A nanobody against molybdenum cofactor guanylyltransferase

The starting design was a 124-residue nanobody that sat against helices, a short stretch of strand and nearby loops of molybdenum cofactor guanylyltransferase from a Myxococcales bacterium. Every structure and binding outcome here came from computation, not experiment.

Target sequence: MWVGIFIGGQSRRMGGFPKGLLEAPDGRRIIERVIDEAERALPAASIRLIGEHPAYGFLGLPQIADDPPGIGPLGGFLAALSAARDSAVQRLVILSCDLPYVGGPLIRRLAEFAPEAPAVAPVDAARGGGEARWQPFFGHYRVEPSLVAASALHASGRRSLQGLFANLEDAVELPLGDEERAQLRDWDSPLDRQS

Starting design: QVQLVESGGGLVQPGGSLRLSCAASGFPNGLRNMGWFRQDPGKEREFVAALRWGDGSTAYADSVKGRFTISRDNAKNTLYLQMNNPKPEDTAVYYCARIGYVRPNLSEDDVLYWGQGTQVTVSS

Folding the sequences together gives this model.
């Protein structure tokens, strides 16, 4: 099993600053905390960074370049799934690098929930009359069916990771309680920084 | 499958030197962040030194700064603690540790894996 931590592609659309390098309340950088919690939850898993950014080089973890480049997050998903397949890895947990509150027990539950499903991820309720949205950057993927689905999405000229889940016939929602949902909040809220 | 094996402990005279070694194996992510802790009987383990494997950055507890040096050998997957000018208060069981990050004043709660420990006794 691999854990892929998504640090973004070459476009760096996360406000220009690598948000994984912000300090968490416990004094760790956010990405260091995510790595620590992932290792506590999944001690046998190999960790990879999905994307390339020189500022993360101090972590000493392999970085997987987008392939193809320039197609948004789908390029990172394709590259990570292809690298995992080429290494004979059957399961990939994908985490955002911007999870300042995530705990190891929730990561473990993600990795263990519905083990026969081709993919497992939370679904956020619809906002402002929009559709419910899968959370692909907190997901557990079987490598082969997910690579087939991601490749089909790319071949059709579509790039949205919501479309990835449409191509995964038996994907399963990870149900979250209120406390677990709070663990997936990022720091773009001024209230999070004050608490 | 993961293993941390300490060696090099023993008796040392004040003002002498001793080098501890920690051989590491089975870590799927390499030795990202490593450290040394020590324990007096009946107390929590206290931080001694830490090293970030990737760039060699280090941190030390104030009590050992300038006397102890943490270092690594990438080819051997081995962590070292060079203990120069040891004092009787440095007498403890020394533990190699895999840690989450490198900063001064880490606690036991920052440790992901412990070695089994090696005794260092500084004669008084």
């Amino acid at each position: 099993m691999w854990v892929g931590i998504f640090i973004g592609g070459q476009s760096r659309r996360m406000g220009g600053f690598p948000k994984g390098l912000l300090e968490a309340p416990d004094g760790r950088r956010i990405i260091e905390r995510v790595i620590d919690e992932a290792e506590r939850a999944l001690p046998a898993a190999s960790i990879r960074l999905i994307g390339e950014h020189p500022a993360y080089g101090f972590l000493g973890l392999p970085q997987i370049a987008d392939d193809p480049p320039g197609i948004g997050p789908l390029g990172g998903f394709l590259a990570a799934l292809s690298a995992a397949r080429d290494s004979a890895v059957q399961r990939l947990v994908i985490l955002s690098c911007d999870l300042p509150y995530v705990g190891g027990p929730l990561i473990r539950r993600l990795a263990e929930f519905a083990p026969e499903a081709p993919a497992v991820a939370p679904v956020d309720a619809a906002r402002g009359g929009g559709e419910a949205r899968w959370q692909p950057f907190f997901g557990h993927y079987r490598v082969e069916p997910s690579l087939v689905a991601a490749s089909a999405l790319h071949a059709s000229g579509r790039r949205s990771l919501q479309g990835l889940f449409a191509n995964l016939e038996d994907a399963v929602e990870l149900p979250l309680g209120d406390e677990e949902r709070a663990q997936l909040r990022d720091w773009d809220s001024p209230l999070d920084r004050q608490s | 499958q993961v293993q941390l094996v300490e060696s090099g402990g023993g008796l040392v005279q004040p003002g002498g030197s001793l080098r501890l070694s920690c051989a590491a194996s089975g870590f799927p992510n390499g030795l990202r962040n490593m450290g040394w802790f020590r324990q007096d009987p009946g107390k929590e383990r206290e931080f001694v030194a830490a090293l970030r494997w990737g760039d060699g950055s280090t941190a030390y507890a104030d009590s050992v700064k300038g006397r102890f040096t943490i270092s690594r050998d990438n080819a051997k997957n081995t962590l070292y603690l060079q203990m120069n000018n040891p004092k009787p208060e440095d007498t403890a069981v020394y533990y190699c540790a895999r840690i989450g990050y490198v900063r001064p004043n880490l606690s036991e709660d920052d440790v992901l894996y412990w070695g089994q420990g090696t005794q260092v006794t500084v004669s008084s």

Numbering runs sequentially along each chain, not by an antibody scheme. In the binder's CDR1, P28 rested on target A44 and A45, while N29 hydrogen-bonded to target E39 and the backbone of A45 and I47. Binder R32 and R98 both formed salt bridges with target E39. In CDR2, R52 lay against target F58. In CDR3, Y101 met target R28, D109 made a backbone hydrogen bond to target R40, and L112 lay across target D36 and R40.

The first variant changed D to G at position 55, in CDR2, and the predicted hold was neither tighter nor looser. The aspartate had only grazed target F58, so there was probably little to lose. A like-charge encounter between binder R52 and target R29 also disappeared, without evident benefit. The starting design was retained.

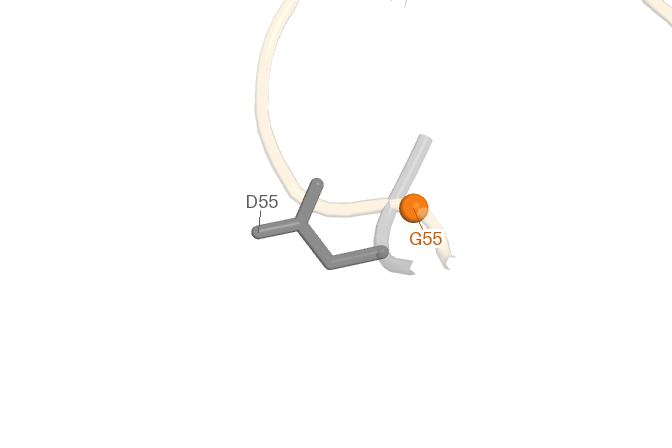
D to G at position 55, with the old binder laid onto the new pose and no target residue near enough to draw; close-ups show old side chains gray, new ones orange and target residues blue. Here and below, any dashes link polar atoms that lie close in one sampled model; only those that persist from model to model count as bonds in the text.

With L to F at position 112, predicted affinity stayed about the same. Phenylalanine covered target D36 and R40 as leucine had, suggesting that either nonpolar side chain suited the carbon portions of these charged residues. Leucine stayed.

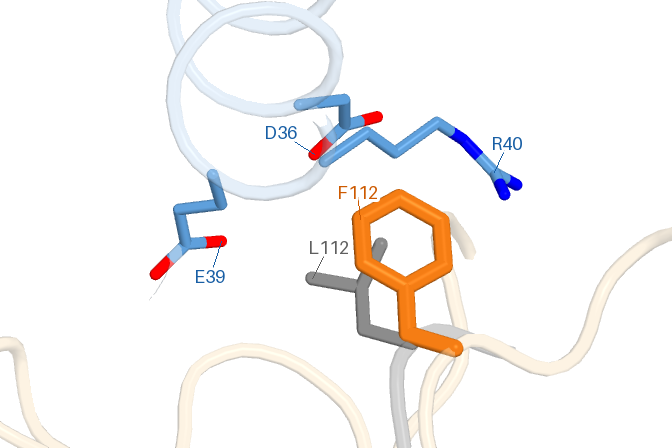
L to F at position 112, beside target D36, E39 and R40.

The variant combining R to K at position 32 with L to H at position 112 was predicted to bind worse and was set aside. Arginine had paired with target E39 and touched L61, and leucine had covered target D36 and R40. No reliable pose emerged to show what the replacements did, and neither could be blamed alone.

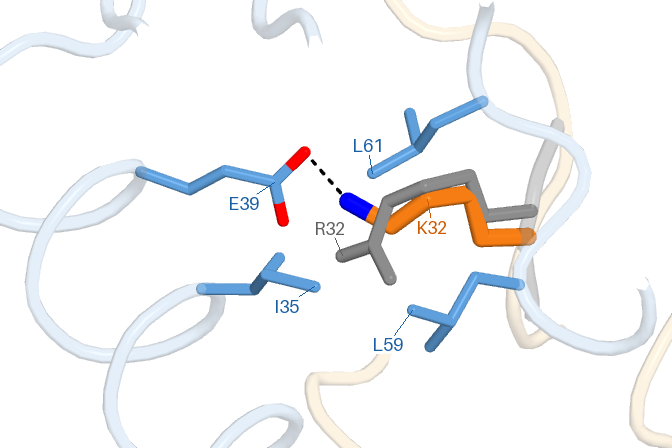
R to K at position 32, with target I35, E39, L59 and L61.

Relative to the starting design, R to G at position 32 with Y to F at position 101 made the modelled interaction far stronger. Glycine gave up the salt bridge to target E39. The ring at 101, now lacking a hydroxyl, moved from target R28 to E32, I35 and L59, and the residue gained a backbone hydrogen bond to target D36. This more hydrophobic seat plausibly helped, though the substitutions were not tested separately. Both were carried forward.

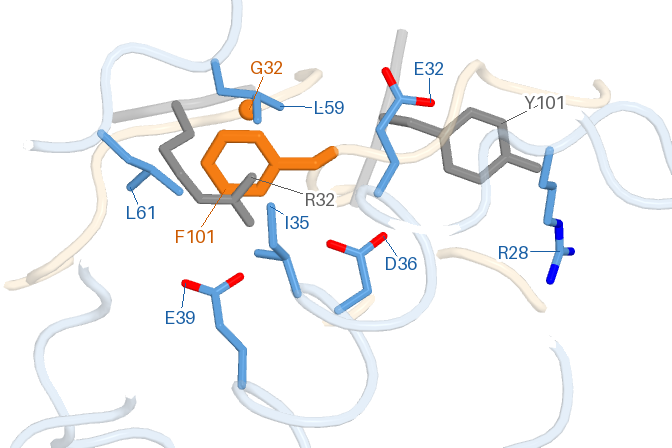
Y to F at position 101 and R to G at position 32, with target R28, E32, I35, D36, E39 and L59.

Changing Y to I at position 113, in CDR3, loosened the predicted hold. Tyrosine had brushed target E39 and P43. Isoleucine settled against P43, but the binder shifted, and its F101 lost target E32, I35 and the bond to D36. A local gain apparently cost more elsewhere, and tyrosine was kept.

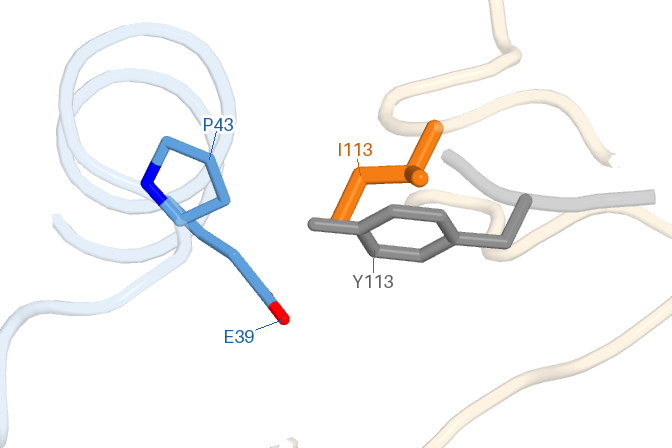
Y to I at position 113, near target E39 and P43.

Predicted affinity fell sharply for a variant with R to N at position 98, V to E at position 111 and L to F at position 112. It could not be placed with confidence and was dropped. Since F112 had been tolerated earlier, suspicion fell on the other two: asparagine could not maintain the salt bridge to target E39, and glutamate put a charge where valine had skimmed target R40.

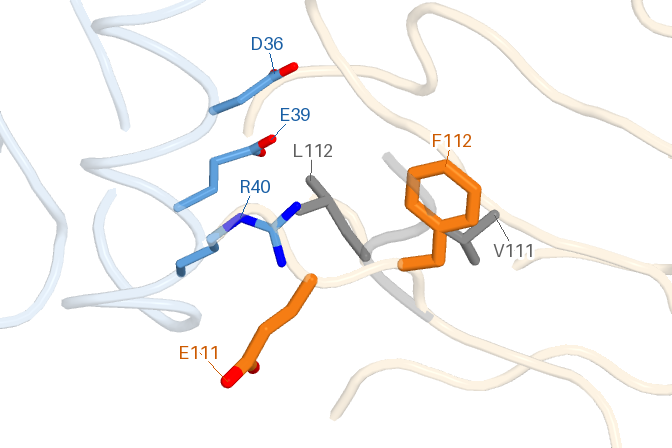
L to F at position 112 and V to E at position 111, laid onto the earlier pose, with target D36, E39 and R40.

The variant with G to R at position 32 and G to P at position 54 was expected to bind better, and it became the best design so far. Neither glycine had made steady contact. The restored arginine only grazed target I35, without its old salt bridge, and proline found no steady partner. Proline may have stiffened CDR2, but the contacts did not explain the gain.

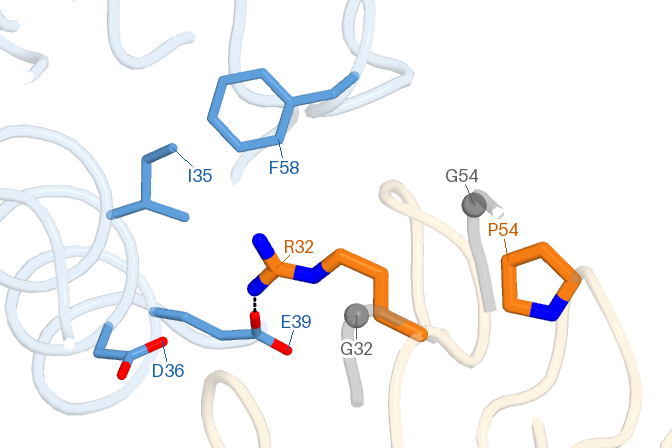
G to R at position 32 and G to P at position 54, with target I35, D36, E39 and F58.

Against the best design so far, G to L at position 100 made the computed interaction weaker. Leucine pressed on target D36, which glycine had scarcely reached, and binder W53 gained target L59. However, the pose moved, and binder F101 again lost target E32, I35 and its bond to D36. The added bulk seemed to unseat its neighbour, so glycine remained.

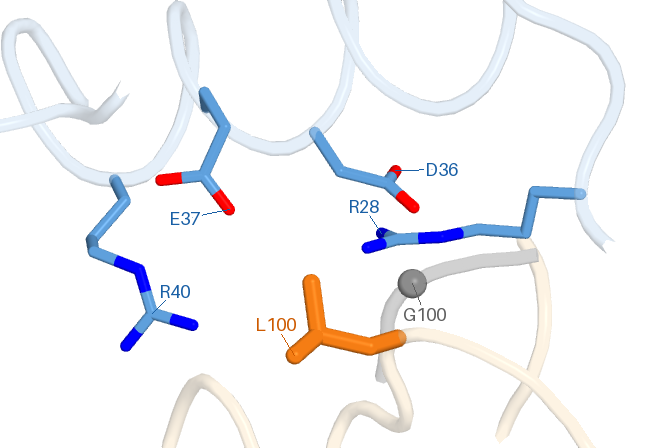
G to L at position 100, with target R28, D36, E37 and R40.

Substituting R to Y at position 52 tightened the predicted hold, and tyrosine was carried forward. Neither residue made steady contact with the target at this stage, so the contacts offered no explanation.

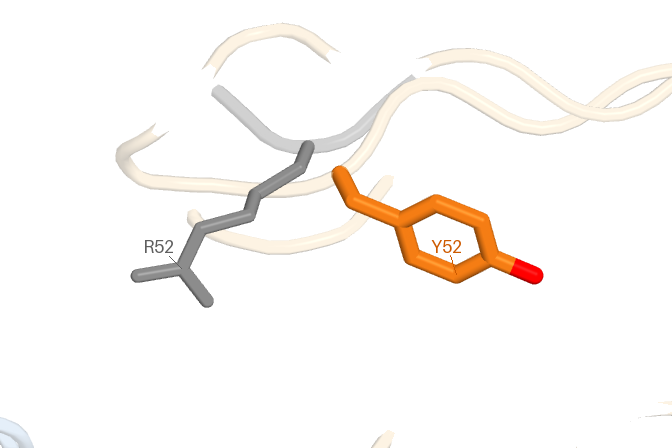
R to Y at position 52, with no target residue close enough to draw.

Expected affinity dropped steeply with F to K at position 27, R to L at position 32 and R to H at position 103. Lysine bonded to the backbone of target A45, replacing a faint contact with E39, and histidine lost arginine's light touch on target D26 and R28. Binder R32 had by now acquired a hydrogen bond to the backbone of target L59, which leucine traded for packing against target E32 and I35. The pose shifted, giving binder R98 a salt bridge to target D36 but lifting binder P28 off target A44, A45 and S46. The losses presumably outweighed the gains, and none of the three was kept.

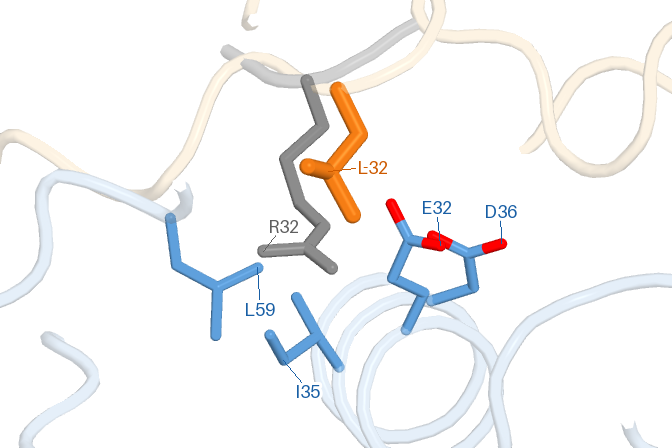
R to L at position 32, with the old binder laid onto the new pose, beside target E32, I35, D36 and L59.

The variant with S to G at position 57, F to G at position 101 and P to G at position 104 was predicted to bind better, and all three were adopted. Positions 57 and 104 had no steady contacts before or after. Position 101 surrendered its packing against target R28, E32, I35, D36 and L59, yet kept its backbone hydrogen bond to D36. Binder V102 gained target R28, while L112 lost target E39. The ring was dispensable in this combination, perhaps because a more flexible CDR3 could settle differently.

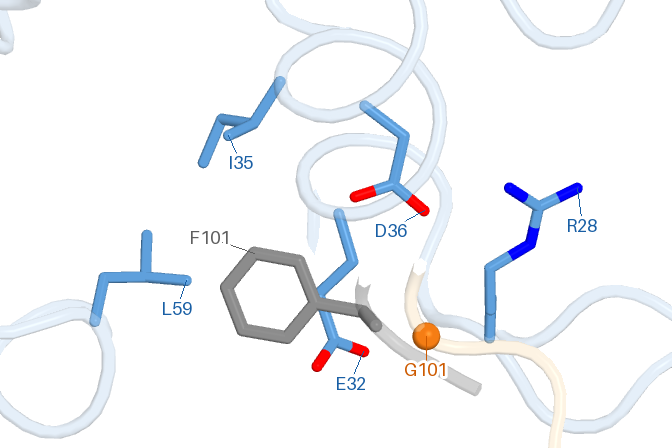
F to G at position 101, with target R28, E32, I35, D36 and L59.

Compared with that design, P to S at position 54 with G to H at position 101 left the modelled interaction neither stronger nor weaker. Serine, like proline, just brushed target F58. Histidine kept the backbone bond to target D36, added another hydrogen bond to it and contacted target R28, E32 and I35, while binder L112 regained target E39. The extra contacts brought no net advantage, and the variant was not adopted.

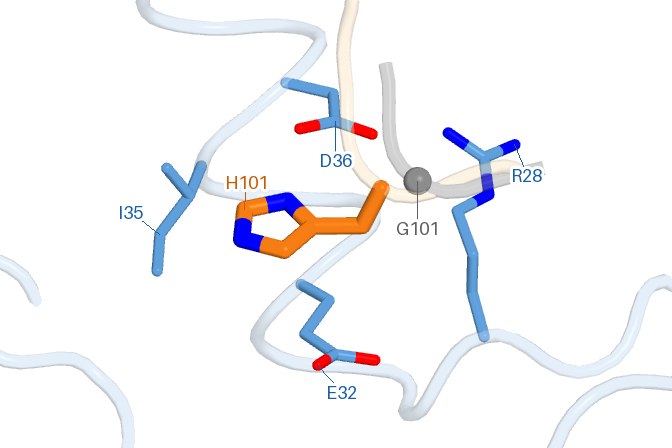
G to H at position 101, with target R28, E32, I35 and D36.

Changing N to F at position 29 and V to Y at position 102 left the predicted hold far looser, and both were discarded. No dependable pose emerged. Phenylalanine could not reproduce asparagine's hydrogen bonds to the backbone of target A45 and I47, a likely cost, although tyrosine might also have fitted poorly where valine met target R28.

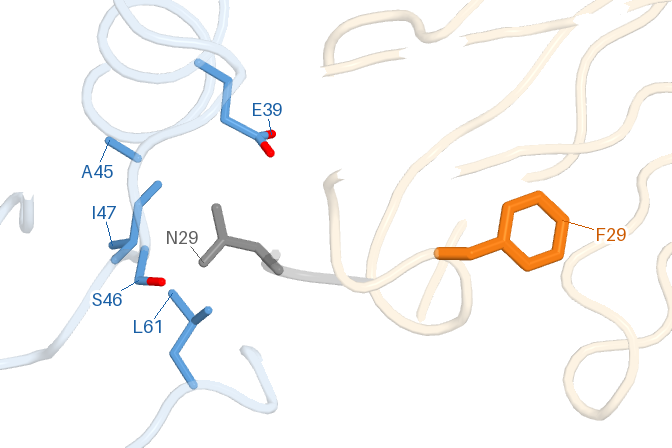
N to F at position 29, laid onto the earlier pose, with target E39, A45, S46, I47 and L61.

For L to R at position 112, computed affinity fell greatly. Arginine formed a salt bridge with target D36 and bonded to its backbone, but brought positive charge beside target R40, where leucine had simply packed. Elsewhere, binder N29 and R32 gained target E39, and W53 gained target E32. Binder V2, however, lost target P43 and A44, and R32 lost its bond to target L59. Repulsion and these losses probably outweighed the new bonds, and leucine stayed.

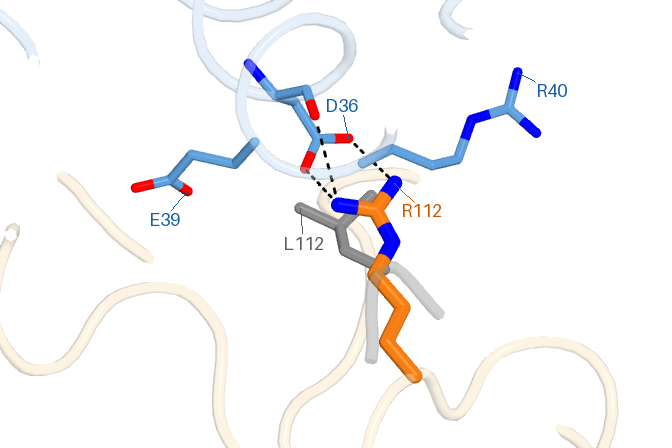
L to R at position 112, with target D36, E39 and R40.

The variant with P to L at position 28 was predicted to bind far worse. Proline had spanned target A44, A45 and S46, whereas leucine reached only S46. Binder D109 also lost its bond to target R40, and Y113 left target P43. Proline, whose compact ring apparently helped seat the binder, was retained.

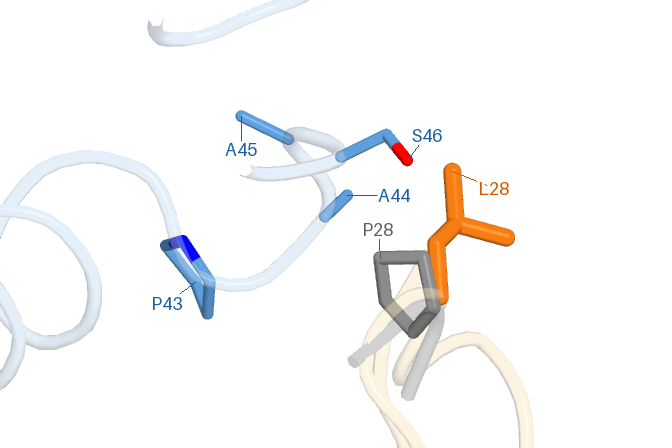
P to L at position 28, with target P43, A44, A45 and S46.

Relative to the best design so far, V to Y at position 111 made the predicted interaction much weaker, so valine stayed. The backbone hydrogen bond to target R40 survived, and binder N29 lost only its packing against target S46, too little to explain so large a fall.

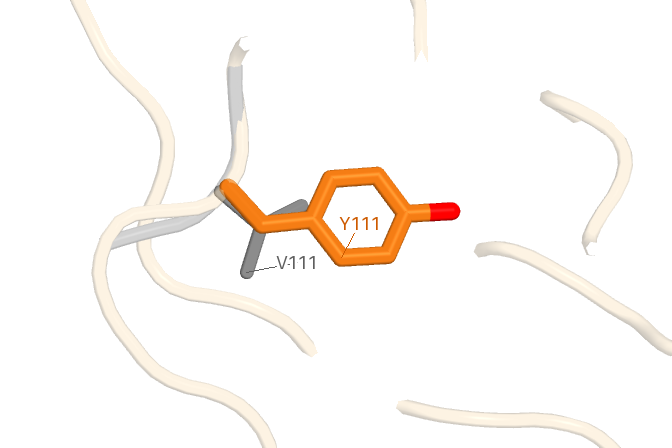
V to Y at position 111, with no target residue close enough to draw.

The best design overall was the variant that introduced three glycines. It differed from the start by R to Y at position 52, G to P at 54, S to G at 57, Y to G at 101 and P to G at 104. Its interface was modelled with confidence, and its predicted binding was far better than the starting design's.

Final design: QVQLVESGGGLVQPGGSLRLSCAASGFPNGLRNMGWFRQDPGKEREFVAALYWPDGGTAYADSVKGRFTISRDNAKNTLYLQMNNPKPEDTAVYYCARIGGVRGNLSEDDVLYWGQGTQVTVSS

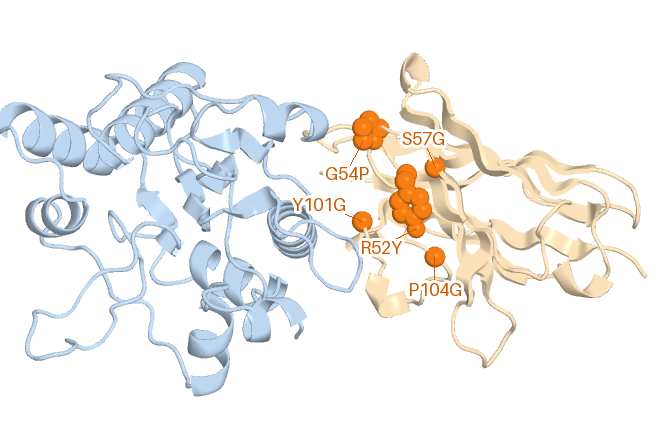
The final complex, with the target pale blue, the binder pale orange and side chains that differ from the start as orange spheres.

Against this target, the predictions favored a compact proline at binder position 28 and a hydrogen-bonding asparagine at 29, facing target A44 to I47. Along the target's helix, they favored arginine at binder position 98 for E39, an uncharged, nonpolar side chain at 112 across D36 and R40, and backbone hydrogen bonds from binder 101 to D36 and from 109 and 111 to R40. Position 101 did not need a ring in the final loop. Around this core, binder V2 and Y113 met target P43, R32 and W53 met target L59, and V102 met target R28. The predictions disfavored leucine at binder position 28 or 100, tyrosine at 111, arginine at 112 and isoleucine at 113, and more generally new contacts won by shifting the binder off its established ones.